Single-residue variants of a nanobody against a Streptomyces ADF-H domain-containing protein

Target, an ADF-H domain-containing protein from Streptomyces (possibly one domain of it): MSSSIGLLEGCREVLHHLKETREINTVILRFAETPDVLLVEVEGNLTHEELVAALPVDEARLVVHELSFATPEGARRHEQVLILWVPSGAGWQEESYTAGYAALKEYLPDVRVHLTARRSDQLEYRRLVALAG

Starting binder, a nanobody of 123 residues: EVQLLESGGGEVQPGGSLRLSCAASGFTFSEYVMSWYRQAPGKQREWVSTILPSGGTLYAESVKGRFTISRDNAKNTLYLQMSSLRAEDTAVYYCAKHERRRLFRRDGAGAYWGQGTLVTVKP

The site on the target comprised strand residues L39 to G44 and R61, helix residues E49, E50, A53 and A54, and loop residues N45, L46, L55 and P56, a surface mixing acidic and nonpolar side chains. The starting binder engaged it through its CDR2 and CDR3 loops. Residues are numbered sequentially along each chain, without an antibody numbering scheme.

All structures and binding effects were computed, and none was measured experimentally. Each variant carried one swap and was compared with the parent, meaning the best design up to that point.

With V33Y introduced in CDR1, predicted affinity for the target fell sharply. Binder V33 had only grazed target V42, and the tyrosine variant could not be placed reliably on the target. The ring may have been too large for the space beside the strand.

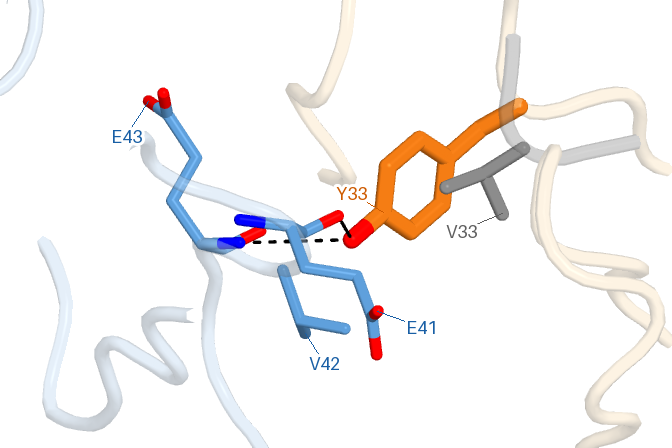
The V33Y swap near target E41, V42 and E43, with the old side chain in gray, the new one in orange and target residues in blue. These views use one predicted model apiece and draw its polar contacts as dashes; the text counts only contacts that most of the models share.

The effect of R102L, in CDR3, was to reduce predicted binding greatly. Binder R102 had packed against target V40 and E41, hydrogen-bonded to the V40 backbone and paired its own backbone with that of target E43, although it lay near the like charge of target R30. Leucine removed that charge along with any side-chain hydrogen bonding, and no dependable binding mode remained.

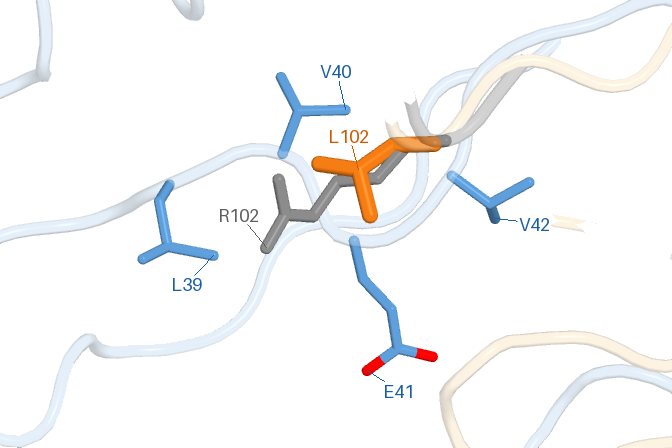
The R102L swap beside target L39, V40, E41 and V42.

The R106Y variant was predicted to associate with the target far less readily than the parent. Binder R106, in CDR3, had formed a salt bridge with E50 on the target helix. A neutral tyrosine cannot supply that charge pairing, which probably contributed to the uncertain placement of the variant.

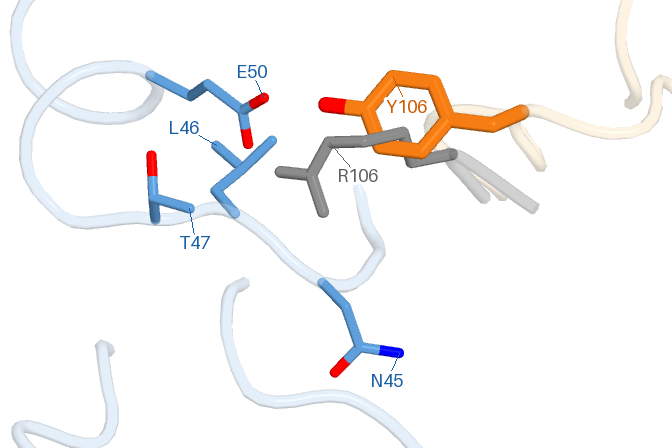
The R106Y swap with target N45, L46, T47 and E50.

The binder bearing A111Y performed about like the parent in the predictions. Neither alanine nor tyrosine at this CDR3 position made a persistent contact with the target, so the added ring apparently had nothing to engage. The swap was not kept.

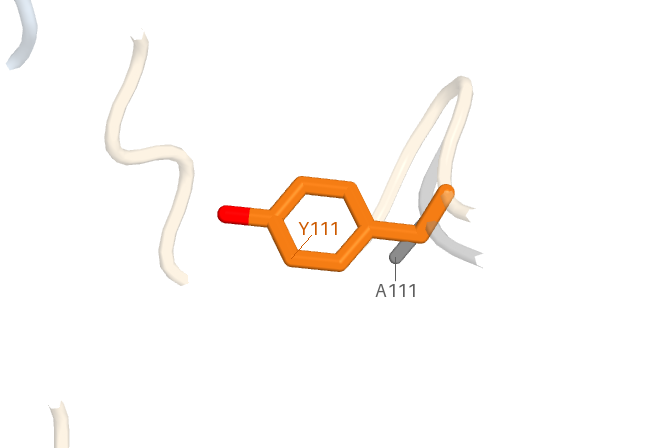
The A111Y swap, with no target residue near enough to be drawn.

As a result of S54H, in CDR2, predicted affinity was neither appreciably gained nor lost. Binder S54 had hydrogen-bonded to and packed against target E41, whereas histidine only brushed target E41 and R61. Binder L58 meanwhile gained packing against target A53, which may have offset the loss. The parent was retained.

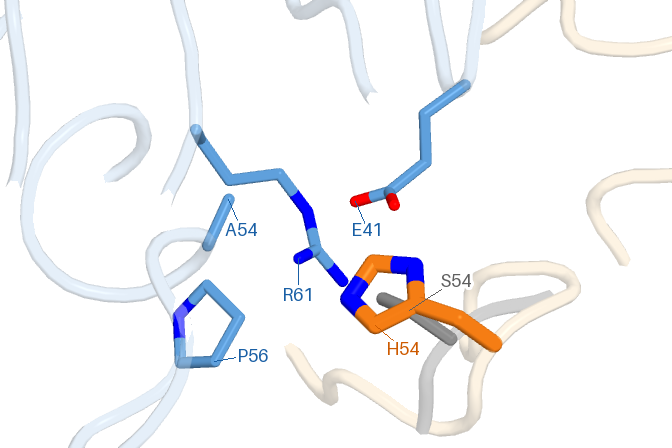
The S54H swap among target E41, A54, P56 and R61.

With L52A introduced in CDR2, computed affinity fell. Binder L52 had rested against target V42 and A54, spanning nonpolar surface between the strand and the helix. Alanine was probably too short to cover this patch, and the variant had no well-defined pose.

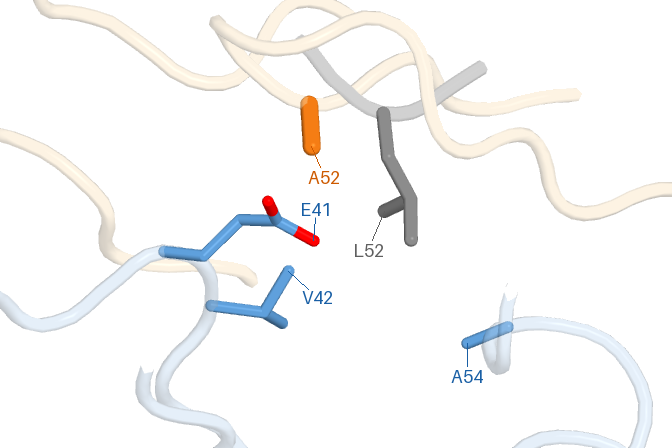
The L52A swap facing target E41, V42 and A54.

R102V greatly reduced predicted binding, and the modelled complex was unreliable. Like leucine, valine could not reproduce the polar interactions available to the binder's arginine beside target V40 and E41. A branched, nonpolar side chain may also have hindered the close approach needed for backbone pairing with target E43.

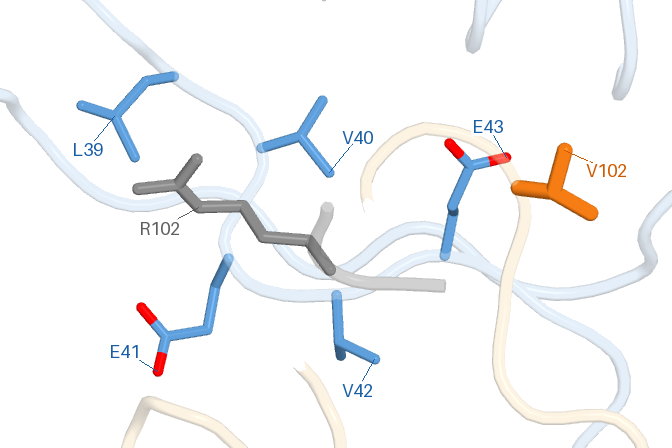
The R102V variant laid onto the parent's pose, beside target L39 to E43.

The S54T variant was expected to associate about as readily as the parent. Threonine preserved the serine's hydroxyl group, and with it the hydrogen bond and packing with target E41. Binder R102 no longer lay close to target R30, but this brought no evident benefit, and the swap was not carried forward.

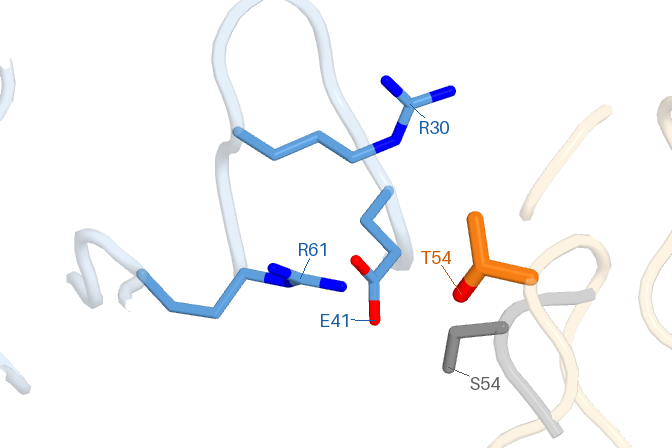
The S54T swap with target R30, E41 and R61.

The binder bearing L58K, in CDR2, underperformed the parent in predicted binding. Binder L58 had packed against target E50. Although lysine might seem to complement that glutamate, the variant gave no trustworthy pose, suggesting that this position depended more on nonpolar packing than on charge.

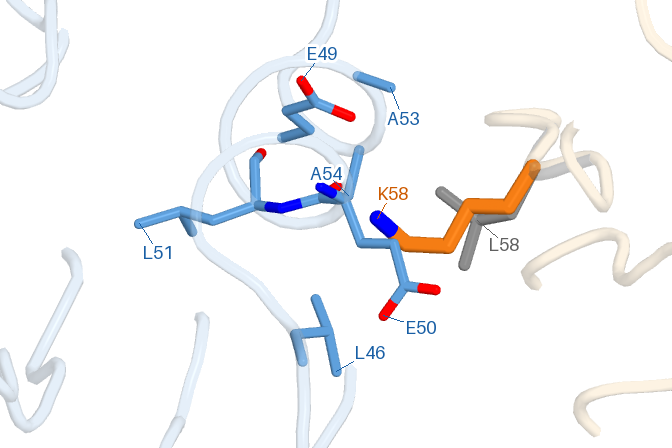
The L58K variant superposed on the parent's pose, near target L46, E49, E50, A53 and A54.

As a result of R106W, much of the predicted affinity was lost. The swap removed the binder charge that had paired with target E50, and the position of the binder became uncertain. As with tyrosine, a broad aromatic surface appeared to be no substitute for the salt bridge.

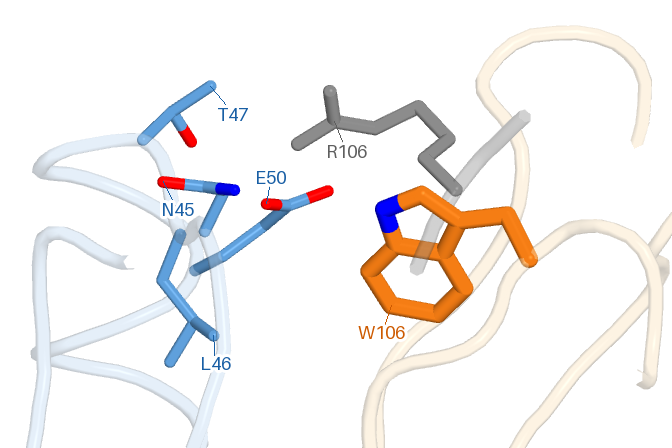
The R106W swap beside target N45, L46, T47 and E50.

With L58N introduced, modelled affinity fell steeply. Asparagine is close to leucine in size but polar, and no reliable arrangement replaced the parent's packing against target E50. This supported the inference that the binder needed a hydrophobic side chain against this part of the helix.

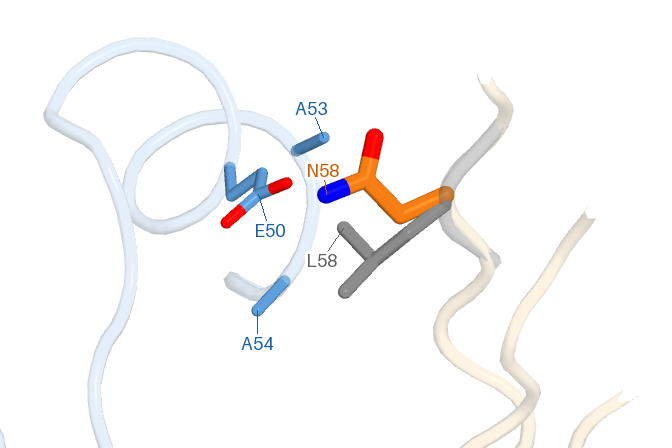
The L58N variant laid onto the parent's pose, with target E50, A53 and A54.

The effect of L58Y was a large reduction in predicted binding. Tyrosine offered ample surface for packing where the binder's leucine had met target E50, yet the variant could not be positioned with confidence. Size and shape therefore seemed to matter here as well as hydrophobicity.

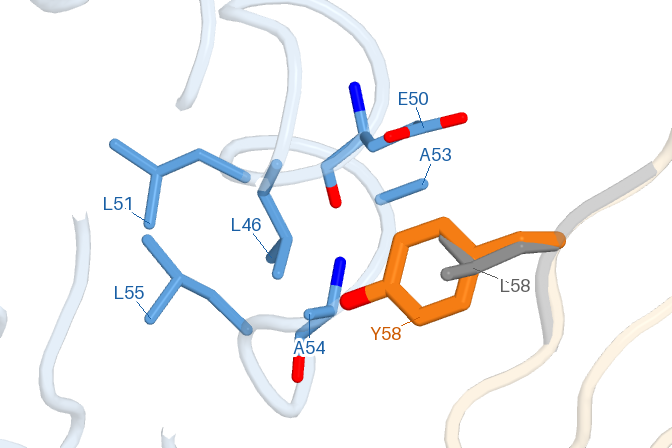
The L58Y variant overlaid on the parent's pose, near target L46, E50, A53, A54 and L55.

The R106I variant was predicted to associate far less readily than the parent, and its binding mode was unresolved. An aliphatic side chain thus served no better than the aromatic ones. All three replacements lacked the positive charge that binder R106 presented to target E50, the simplest explanation for their shared result.

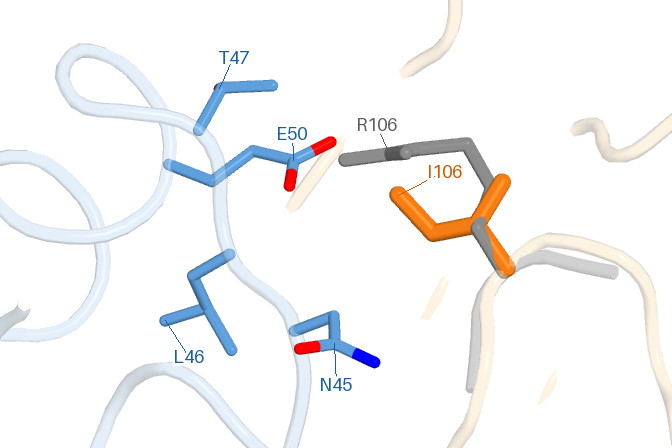
The R106I variant placed in the parent's pose, with target N45, L46, T47 and E50.

The binder bearing F104Y, in CDR3, was computed to underperform the parent. Binder F104 had shared a backbone hydrogen bond with target E43, which tyrosine could in principle also form, so that contact did not explain the decline. The added hydroxyl may have been poorly accommodated, but the pose was too uncertain to tell.

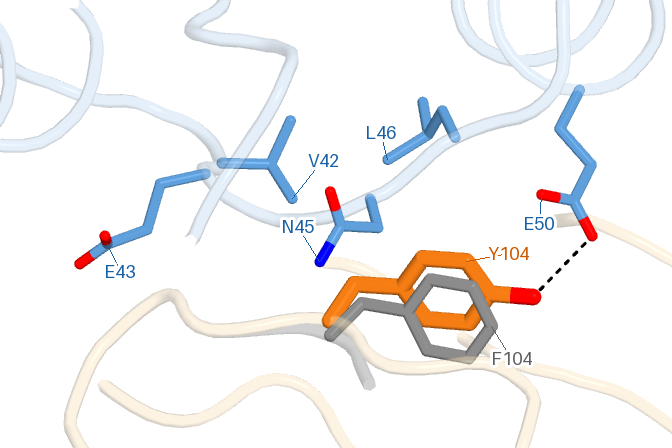
The F104Y swap among target V42, E43, N45, L46 and E50.

As a result of R101T, also in CDR3, predicted affinity declined. Binder R101 had made only glancing contact with target E43, too little to account for the outcome, and the variant lacked a dependable pose. Reduced positive charge near an acidic surface or an altered loop shape could have been responsible.

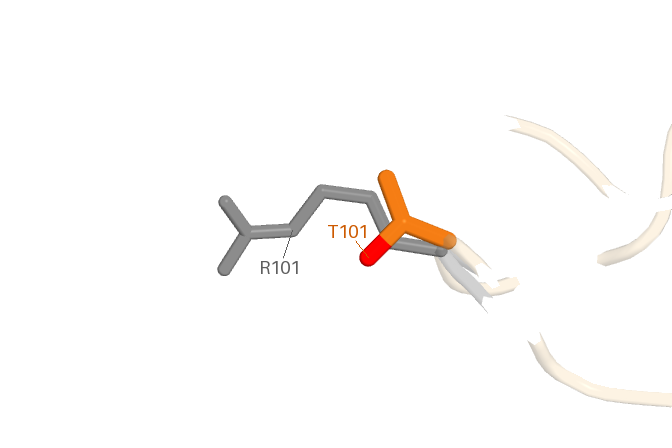
The R101T swap, with no target residue within drawing range.

With G56S introduced in CDR2, predicted affinity rose substantially. Binder G56 had made no lasting contact, whereas serine packed against target A54 and hydrogen-bonded to its backbone. Binder L58 also gained packing against target A53, while binder S54 lost its hydrogen bond to target E41. Backbone groups near the end of a helix often lack partners within it, so a small hydroxyl side chain plausibly anchored the loop there. This variant became the parent.

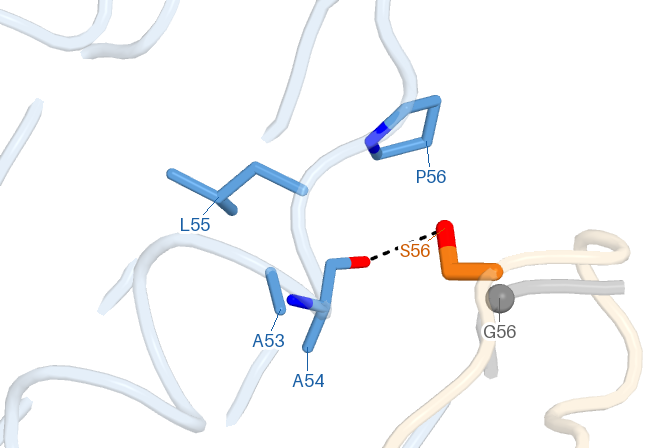
The G56S swap beside target A53, A54, L55 and P56.

L58W, made on the G56S parent, strongly reduced predicted binding. In that parent, binder L58 lay against target E50, A53 and A54. Tryptophan instead packed against target L46 and E50, and the binder shifted. Binder L52 and S56 both lost their packing with target A54, and the S56 hydrogen bond to its backbone disappeared. The bulky ring appeared to push CDR2 away from the end of the helix, and the swap was not kept.

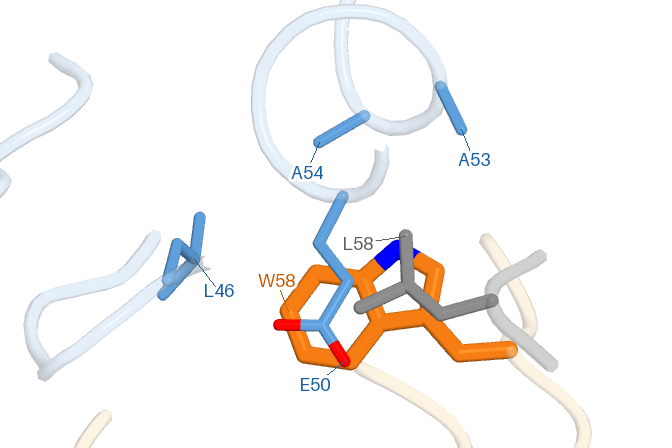
The L58W swap with target L46, E50, A53 and A54.

The R102G variant of the G56S parent was predicted to associate far more readily than that parent. Glycine kept the backbone pairing with target E43, gave up the arginine's contacts with target V40 and E41, and removed the like charge near target R30. Binder P53 gained packing against target E41, while binder L58 lost its contact with target A54. Charge relief alone was an unlikely explanation, since leucine and valine had also removed the charge. The absence of a side chain, or glycine's backbone freedom, may have let CDR3 settle against the strand, although those earlier swaps were made without G56S and were not strictly comparable. R102G was carried forward.

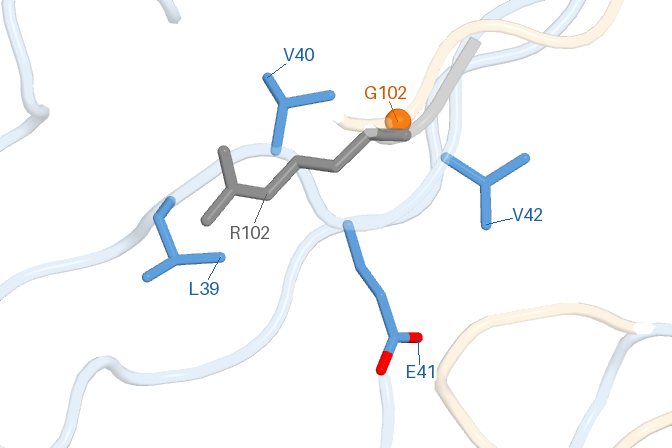
The R102G swap alongside target L39, V40, E41 and V42.

The best design overall was G56S/R102G: EVQLLESGGGEVQPGGSLRLSCAASGFTFSEYVMSWYRQAPGKQREWVSTILPSGSTLYAESVKGRFTISRDNAKNTLYLQMSSLRAEDTAVYYCAKHERRGLFRRDGAGAYWGQGTLVTVKP

It was predicted to bind far better than the starting design, and its interface was modelled with confidence.

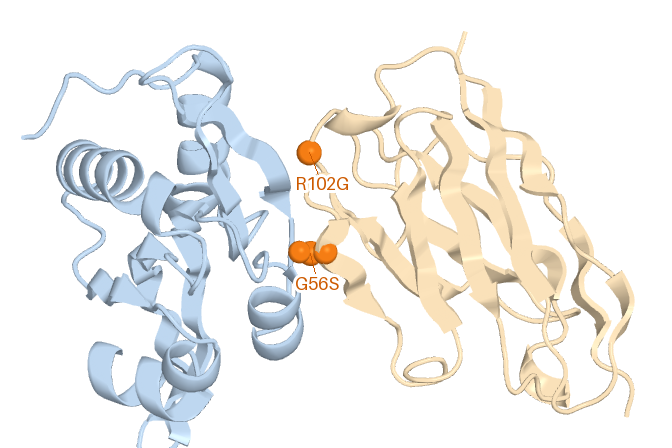
The whole G56S/R102G complex, with the target in pale blue, the binder in pale orange and the positions that differ from the start as orange spheres.

Taken together, the predictions favored a binder that held the target strand with CDR3 and the adjoining helix with CDR2. Along the strand, binder G102 and F104 paired backbone to backbone with target E43, binder L103 packed against that residue, and binder R101 hydrogen-bonded to the backbone of target V40. Glycine was favored at binder position 102, arginine over threonine at 101, and phenylalanine, which packed against target L46 in the final design, over tyrosine at 104.

The target's glutamates were met by basic side chains, with binder R106 bridging to target E50, binder R100 to target E43 and binder framework K64 to target E49, which also lay near the like charge of binder E61. Of these binder positions only 106 was varied, and it favored arginine over every neutral residue tried. At the helix, the predictions favored leucines at binder positions 52 and 58 and a small hydrogen-bonding serine at 56, while binder positions 54 and 111 tolerated the swaps tried without benefit. The binder changes to avoid, on these predictions, were an aromatic ring at 33 or 58, a polar or charged residue at 58, a shortened side chain at 52, a branched nonpolar residue at 102 and loss of the positive charge at 106.